# Fitting a nanobody to a NadR/Ttd14 AAA domain

How can a binder cover greasy side chains while satisfying the charges beside them? Our target, a NadR/Ttd14 AAA domain-containing protein from Flavobacteriaceae, poses this problem: phenylalanines and isoleucines adjoin a helix bearing glutamates and lysines. All structures and binding changes here are computed predictions, unconfirmed by measurement.

Target: MNTIIGLRGKGGSGKTTTIGKLFELLEKNGYEIQSSSFGKIGIDFKAILIKKNIKIGLSSWGDSYDLVFNALKELMDDECMICVCACRTYDRINPGTNAAITQFTNYKHKFIEKTVANNTITIDEASSKDADVLFAEIEKLFKI

Starting nanobody (112 residues): EVQLVESGGGLVQAGGSLRLSCVASGIAVKHKILAWYRQPPGNERDWVATIIGTATAYADSVKGRFTVSRDNAKNTLYLQMNSLEPEDTATYYCWDLVNNIWGQGTLVTVSS

Backbone model:
Amino acid sequence: MNTIIGLRGKGGSGKTTTIGKLFELLEKNGYEIQSSSFGKIGIDFKAILIKKNIKIGLSSWGDSYDLVFNALKELMDDECMICVCACRTYDRINPGTNAAITQFTNYKHKFIEKTVANNTITIDEASSKDADVLFAEIEKLFKI
Amino acid sequence: EVQLVESGGGLVQAGGSLRLSCVASGIAVKHKILAWYRQPPGNERDWVATIIGTATAYADSVKGRFTVSRDNAKNTLYLQMNSLEPEDTATYYCWDLVNNIWGQGTLVTVSS
Repeated sequence: MNTIIGLRGKGGSGKTTTIGKLFELLEKNGYEIQSSSFGKIGIDFKAILIKKNIKIGLSSWGDSYDLVFNALKELMDDECMICVCACRTYDRINPGTNAAITQFTNYKHKFIEKTVANNTITIDEASSKDADVLFAEIEKLFKI
Repeated sequence: EVQLVESGGGLVQAGGSLRLSCVASGIAVKHKILAWYRQPPGNERDWVATIIGTATAYADSVKGRFTVSRDNAKNTLYLQMNSLEPEDTATYYCWDLVNNIWGQGTLVTVSS
């Protein structure tokens, strides 16, 4: 079943970095970017990766309902089987980023919470850990 | 330790060409999301080009004139700049999105 995985975290917690690290993990593992799929908005990006018949969409923009909704809609229109996107732990405005994800009832929804950086784990270390978790979730869905 | 070092900047007349290099250490440039930015004198950094996997993307102001590429064997990111215009005058930086590491920059001056 097609799945949306929402990476939930506060602004500045490393969600974009985490999704970038996930891109790198996917490419190292044989996924290739679909050349026409790359989109950039400020420091955030969207990309679609393909390995054999598996199509995975990534979007790192997670600050508003419209950004999350529009990014997911584009990935789904391109028939991505798994969409990984960013969203907020706590939305400032209703409807918010969590609502943008859950309204797609034809996809299964899974949320992965961003690891919070502190005195013992940096934002980079937390992002690497979370990227590994996201990668493992993707592999689990395809039983690779 | 990840480092990016740009080179190849200089003075060139309008209509000329330059190739900038960004040599990476501490990472392999293969598989990375890498970009060129530029900072015109007295202004903010503006995005120029990104290379991600086999895909490239360009700012509208440089499309058709600039080409980003990488050489994995030399661990180097390139920016080929053709048909240079005075408004291309800036300090050019390479950037690694995931590591959030910037180079120190290389100055390009395009004279009319």

Numbering is sequential along each chain, rather than by an antibody scheme. Each step mutates the nanobody's running best and is compared with it.

## Step 1: Ile33 to Phe, Gly53 to Asp, Thr54 to Tyr

Problem: Categorise this combination's predicted effect: affinity-enhancing, affinity-reducing or affinity-neutral.

Solution: Strongly affinity-reducing, by prediction. The binder's Ile33, in CDR1, rests against target Phe23 and Phe45, while Gly53 and Thr54 in CDR2 skim target Glu27 and Ile33. The mutant has no reliable placement. Crowding or charge repulsion could be responsible, but we cannot single out one mutation.

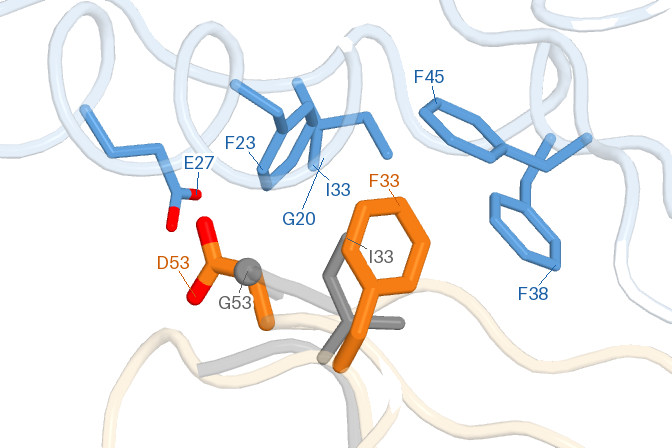
Ile33 to Phe and Gly53 to Asp near target Phe23, Glu27 and Phe45, with old side chains gray, new ones orange and target residues blue. The close-ups each come from a single predicted structure, whose polar contacts are dashed; the text goes by what most predictions agree on, which may be fewer bonds.

## Step 2: Leu97 to Ala

Problem: True or false: this CDR3 mutation is predicted to cost some binding.

Solution: True, predicted binding falls. Leu97 only grazes target Thr16, Gly20, Ile43 and Phe45, yet with alanine the complex becomes uncertain. Even loose hydrophobic cover may be useful here.

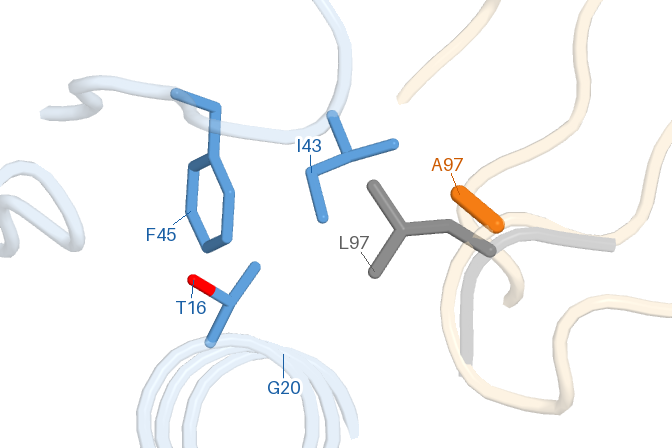
Leu97 to Ala beside target Thr16, Gly20, Ile43 and Phe45.

## Step 3: Leu97 to Tyr

Problem: If the binder carried Tyr97, would its modelled binding get stronger?

Solution: Yes, much stronger in the model. Tyrosine settles against target Ile43 and Phe45 and hydrogen-bonds to the Ile43 backbone, suggesting that its reach and polar tip suit this spot.

Elsewhere, the binder's Ile33 backbone gains a hydrogen bond to target Glu24, and its Lys32 escapes the like charge of target Lys28. Binder Tyr37 loses its hydrogen bond to target Lys40, and binder Trp95 leaves target Ile43. We carry Tyr97 forward.

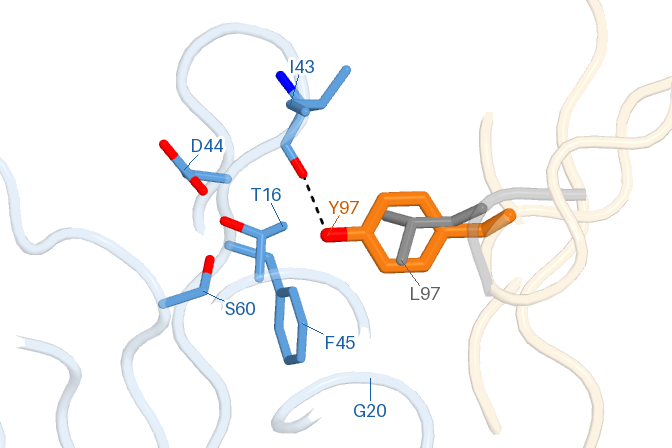
Leu97 to Tyr beside target Ile43 and Phe45.

## Step 4: Gly53 to Val

Problem: Does Val53 give better predicted affinity than the running best has?

Solution: No, far poorer predicted affinity. Glycine lies just against target Phe23, Glu27 and Ile33, and valine leaves the binder without a dependable pose. Perhaps a side chain has no room, or CDR2 needs a backbone shape that glycine adopts most easily.

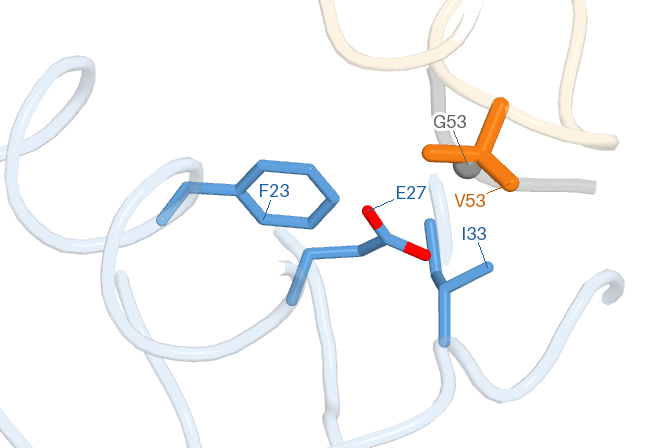
Gly53 to Val near target Phe23, Glu27 and Ile33.

## Step 5: Gly53 to Asp, Thr54 to Val, Val98 to Gln

Problem: What would you expect from these three together?

Solution: Expect much weaker binding. Valine lacks the hydroxyl with which Thr54 now hydrogen-bonds to target Ser35, and glutamine replaces a compact CDR3 contact with target Gly20, Lys21 and Glu24. With no trustworthy pose, the cause stays open, though losing Gly53 may suffice.

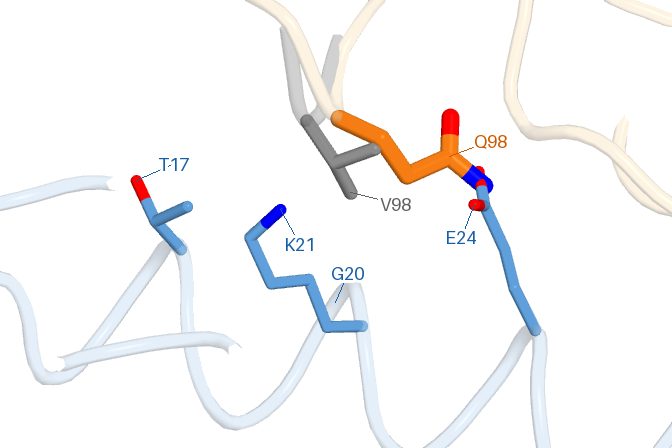
Val98 to Gln, laid onto the earlier design's pose, near target Gly20, Lys21 and Glu24.

## Step 6: Ala55 to Glu

Problem: Categorise Glu55 in CDR2: is it predicted to enhance affinity, reduce it or be neutral?

Solution: Affinity-neutral, by prediction. Glutamate keeps alanine's contacts with target Ile33 and Ser35 and adds a hydrogen bond to the backbone of target Ser36. The cost of stripping water from a carboxylate may cancel that gain. We keep Ala55.

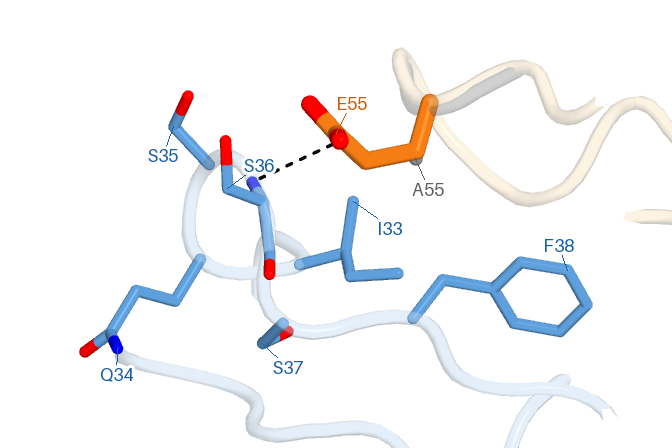
Ala55 to Glu beside target Ile33, Ser35 and Ser36.

## Step 7: Lys32 to Arg, Ile52 to Thr, Val98 to Ile

Problem: True or false: this trio would lower the computed affinity.

Solution: True, computed affinity drops sharply. In CDR1, Arg32 keeps lysine's salt bridge to target Glu24 but loses its close packing there. In CDR2, Thr52 retains target Phe23, Ile33 and Phe38, gives up Phe45 and hydrogen-bonds to Glu27. Ile98 touches what valine did.

Target Glu27 also gains bonds to the CDR2 backbone while losing the binder's His31. The new bonds may not repay that loss and a more polar residue 52, but no mutation is isolated.

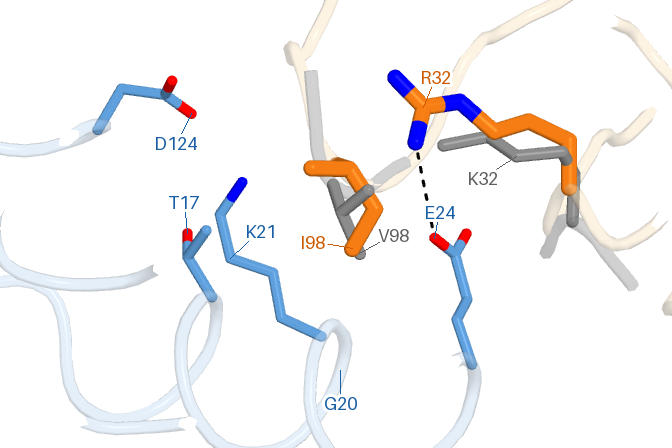
Val98 to Ile and Lys32 to Arg near target Gly20, Lys21 and Glu24.

## Step 8: Gly53 to Met, Thr54 to Leu, Ala55 to Met

Problem: If CDR2 carried these three, would predicted binding get stronger?

Solution: No, it is predicted to weaken greatly. The original small residues fit around target Ile33 and Ser35. Their replacements add bulk and remove Thr54's hydrogen-bonding hydroxyl, and no convincing complex emerges. Again, losing Gly53 could be enough.

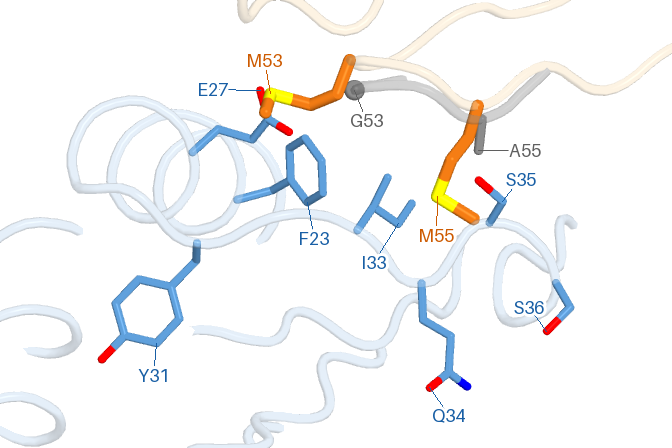
Ala55 to Met and Gly53 to Met, laid onto the earlier design's pose, near target Glu27, Ile33 and Ser35.

## Step 9: Lys32 to Arg, Ile52 to Glu, Gly53 to Tyr

Problem: Does this set give better modelled affinity than the running best?

Solution: No, far poorer modelled affinity. Arginine could preserve the salt bridge to target Glu24, but Glu52 brings charge to where isoleucine meets target Phe23, Ile33, Phe38 and Phe45, and Tyr53 replaces the glycine. Either could disrupt the fit; the pose is too uncertain to tell.

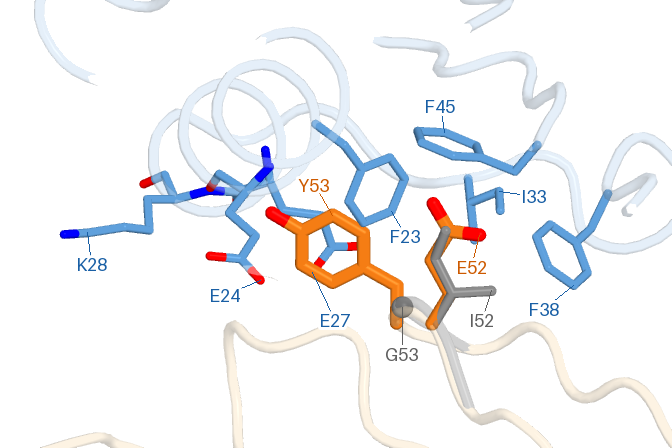
Ile52 to Glu and Gly53 to Tyr, laid onto the earlier design's pose, near target Phe23, Glu27, Ile33 and Phe38.

## Step 10: Tyr97 to Ile

Problem: What would you expect with isoleucine at this CDR3 position?

Solution: Expect much weaker binding. Tyrosine's hydrogen bond and packing at target Ile43 and Phe45 vanish, and isoleucine finds no lasting contact, probably for lack of reach. Binder Trp95 regains target Ile43, but the binder's Ile33 loses its backbone bond to target Glu24, and its Lys32 again approaches target Lys28.

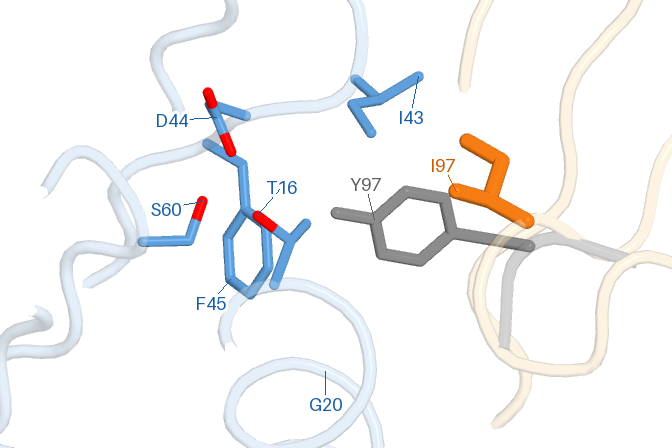
Tyr97 to Ile beside target Ile43 and Phe45.

## Step 11: His31 to Asn, Ile52 to Thr, Tyr97 to Trp

Problem: Categorise these mutations, one in each CDR, by their predicted effect on affinity.

Solution: Strongly affinity-reducing in the prediction. They disturb three contacts at once: His31 at target Glu27 and Lys28, Ile52 at the target's hydrophobic patch, and Tyr97 at the target's Ile43 backbone. The binder cannot be placed reliably, so the contacts do not reveal which matters most.

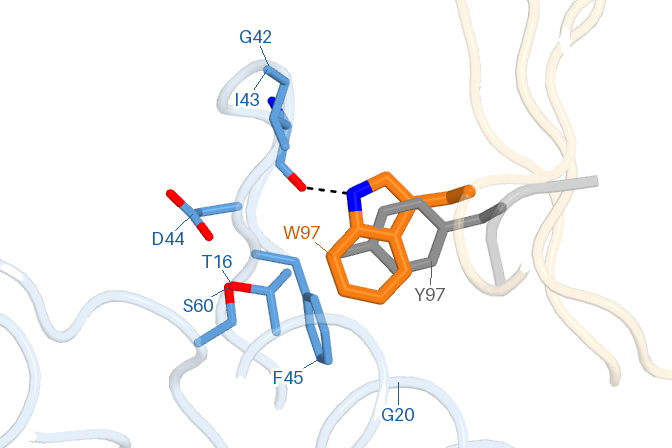
Tyr97 to Trp near target Ile43 and Phe45.

## Step 12: Ile52 to Leu, Tyr97 to Leu, Val98 to Gly

Problem: True or false: these mutations would cost some predicted binding.

Solution: False; predicted binding improves. Leu52 keeps target Phe23, Ile33 and Phe38 while releasing Phe45. Leu97 lacks tyrosine's hydrogen bond but now sits firmly against target Thr16 and Phe45. Gly98 trades valine's packing for a backbone hydrogen bond to target Lys21.

Binder Asn99 also bonds to that lysine, and binder Trp47 and Trp95 pick up target Phe38 and Ile43 respectively, although the binder's Ile33 loses target Gly20 and Glu24. Glycine may let CDR3 reseat, which would explain why leucine fits better than it originally did. Credit belongs to the combination, and all three carry forward.

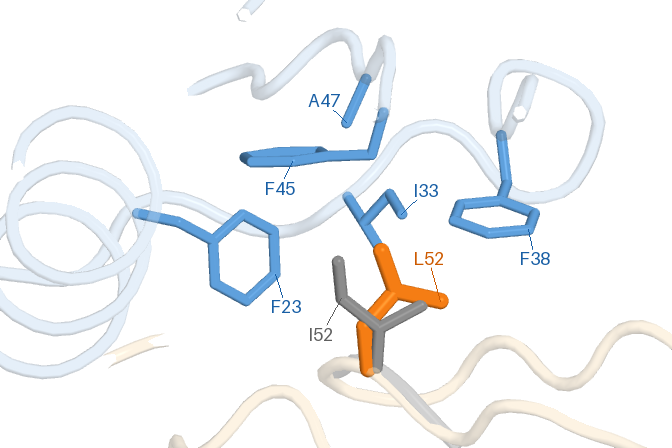
Ile52 to Leu among target Phe23, Ile33, Phe38 and Phe45.

## Step 13: Ile33 to Leu, Ala57 to Val, Gly98 to Pro

Problem: If the binder carried these, would computed binding get stronger?

Solution: No, computed binding weakens greatly. Leu33 keeps target Phe23 and Phe45 and adds a backbone bond to Glu24. Val57, in CDR2, shifts from target Phe38 to Ser36. Pro98 lies against the target helix but loses the bond to its Lys21, while binder His31 loosens against target Glu27. A stiffer CDR3 and less cover on Phe38 are plausible, unseparated causes.

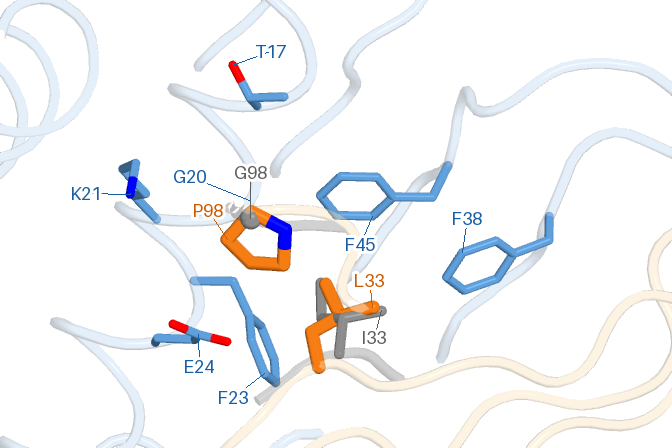
Ile33 to Leu and Gly98 to Pro near target Lys21, Phe23, Glu24 and Phe45.

## Step 14: His31 to Phe, Thr50 to Pro, Trp95 to Tyr

Problem: Does this combination beat the running best in predicted affinity?

Solution: No, predicted affinity is far poorer. Phe31 still touches target Glu27 and Lys28 but cannot make histidine's hydrogen bond to Glu27. Pro50 in CDR2 keeps target Phe38, Tyr95 in CDR3 keeps target Ile43, and binder Leu52 gains target Phe45. The lost bond is one suspect; backbone strain from proline is another.

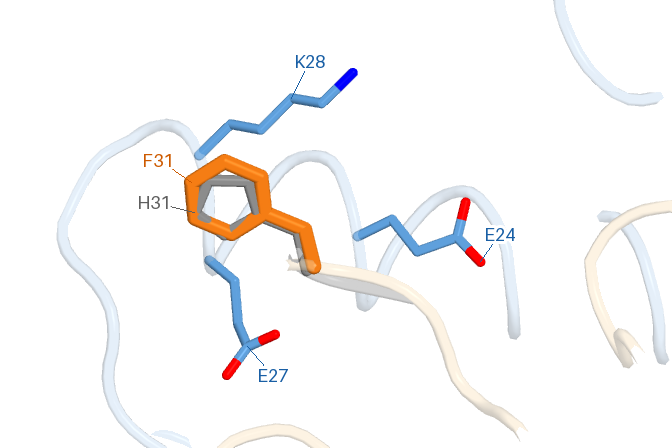
His31 to Phe beside target Glu24, Glu27 and Lys28.

## Step 15: Thr50 to Pro

Problem: What would you expect from Pro50 alone?

Solution: Expect much weaker binding. Residue 50 and framework Trp47 both leave target Phe38 for Ile41, while binder Tyr37 bonds to the backbone of target Gly42. Proline lacks a backbone NH and may distort the strand leading into CDR2. It could therefore explain step 14 without any contribution from Phe31 or Tyr95.

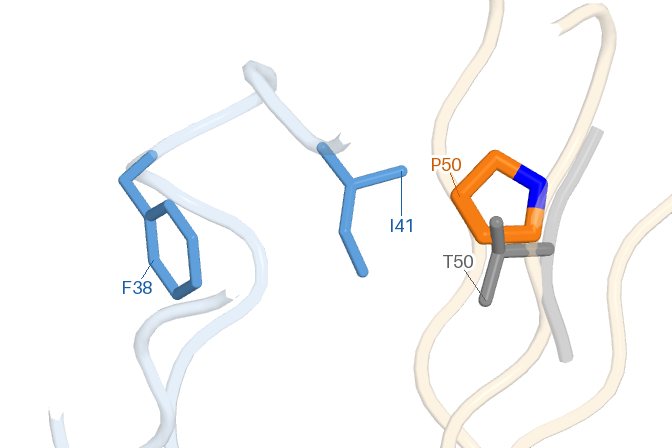
Thr50 to Pro near target Phe38 and Ile41.

## Step 16: Val29 to Ile, Ala55 to Glu, Asn99 to Thr

Problem: Categorise this trio: predicted to enhance affinity, reduce it or be neutral?

Solution: Affinity-enhancing, by prediction. Residue 29, in CDR1, makes no persistent target contact before or after. Glu55 again adds a bond to target Ser36's backbone. Thr99, in CDR3, gives up asparagine's bond to target Lys21 and merely brushes Lys21 and Asp124. Binder His31 gains target Glu24, while binder Trp47 loses target Phe38.

Glu55 alone made little difference earlier, and these contacts do not clearly explain the gain. All three carry forward.

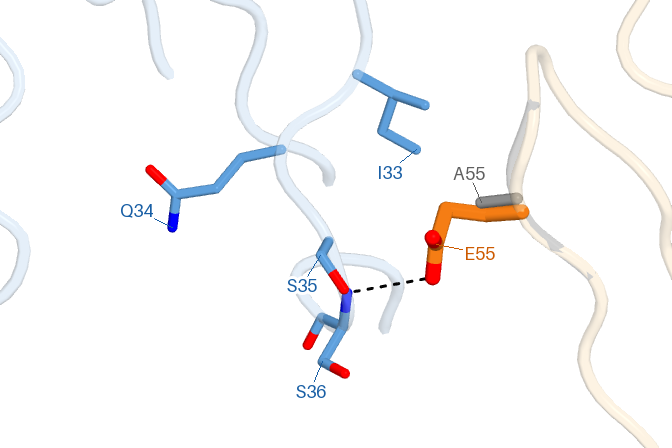
Ala55 to Glu near target Ile33, Ser35 and Ser36.

## Step 17: Leu52 to Met, Glu55 to Ala, Leu97 to Trp

Problem: True or false: these mutations would reduce modelled binding.

Solution: True, modelled binding falls steeply. Met52 swaps target Ile33 for Phe45. Ala55 gains target Phe38 but forfeits the Ser36 bond. Trp97 adds target Thr17 and Gly20 to leucine's contacts.

CDR1 gains hydrogen bonds to the target helix, yet binder Ile33 loses target Phe45 and binder Thr50 loses target Phe38. The larger ring may displace the binder, though its effect is not isolated.

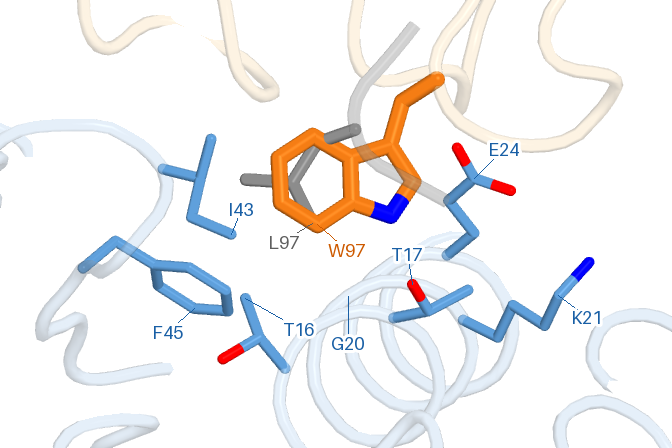
Leu97 to Trp near target Thr16, Thr17, Gly20 and Phe45.

## What this target wants

The overall best comes from step 16, with a confidently modelled interface and predicted binding far stronger than at the start. It carries Val29 to Ile, Ile52 to Leu, Ala55 to Glu, Val98 to Gly and Asn99 to Thr.

Final nanobody: EVQLVESGGGLVQAGGSLRLSCVASGIAIKHKILAWYRQPPGNERDWVATILGTETAYADSVKGRFTVSRDNAKNTLYLQMNSLEPEDTATYYCWDLGTNIWGQGTLVTVSS

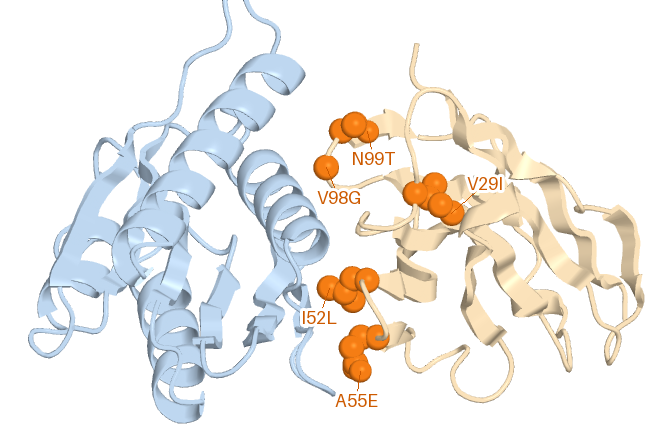
The whole final complex, with the target pale blue, the binder pale orange and side chains that differ from the start as orange spheres.

The predictions favor aliphatic side chains at binder positions 33 and 52 over the patch formed by target Phe23, Ile33, Phe38 and Phe45, with compact Thr50 and Ala57 against Phe38. Along the target helix, the best design keeps His31 hydrogen-bonded to Glu27 and Lys32 paired with Glu24. Glu55 can reach the target's Ser36 backbone, though its own benefit is unproven.

In CDR3, they favor a side chain at 97 that reaches target Phe45: tyrosine alongside Val98, or leucine in the designs with Leu52 and Gly98, whose backbone bonds to target Lys21.

They argue most directly against replacing Gly53, putting proline at 50, or using alanine or isoleucine at 97. Polar residues at 52 and tryptophan at 97 also look unfavorable, although they were tried only in combinations.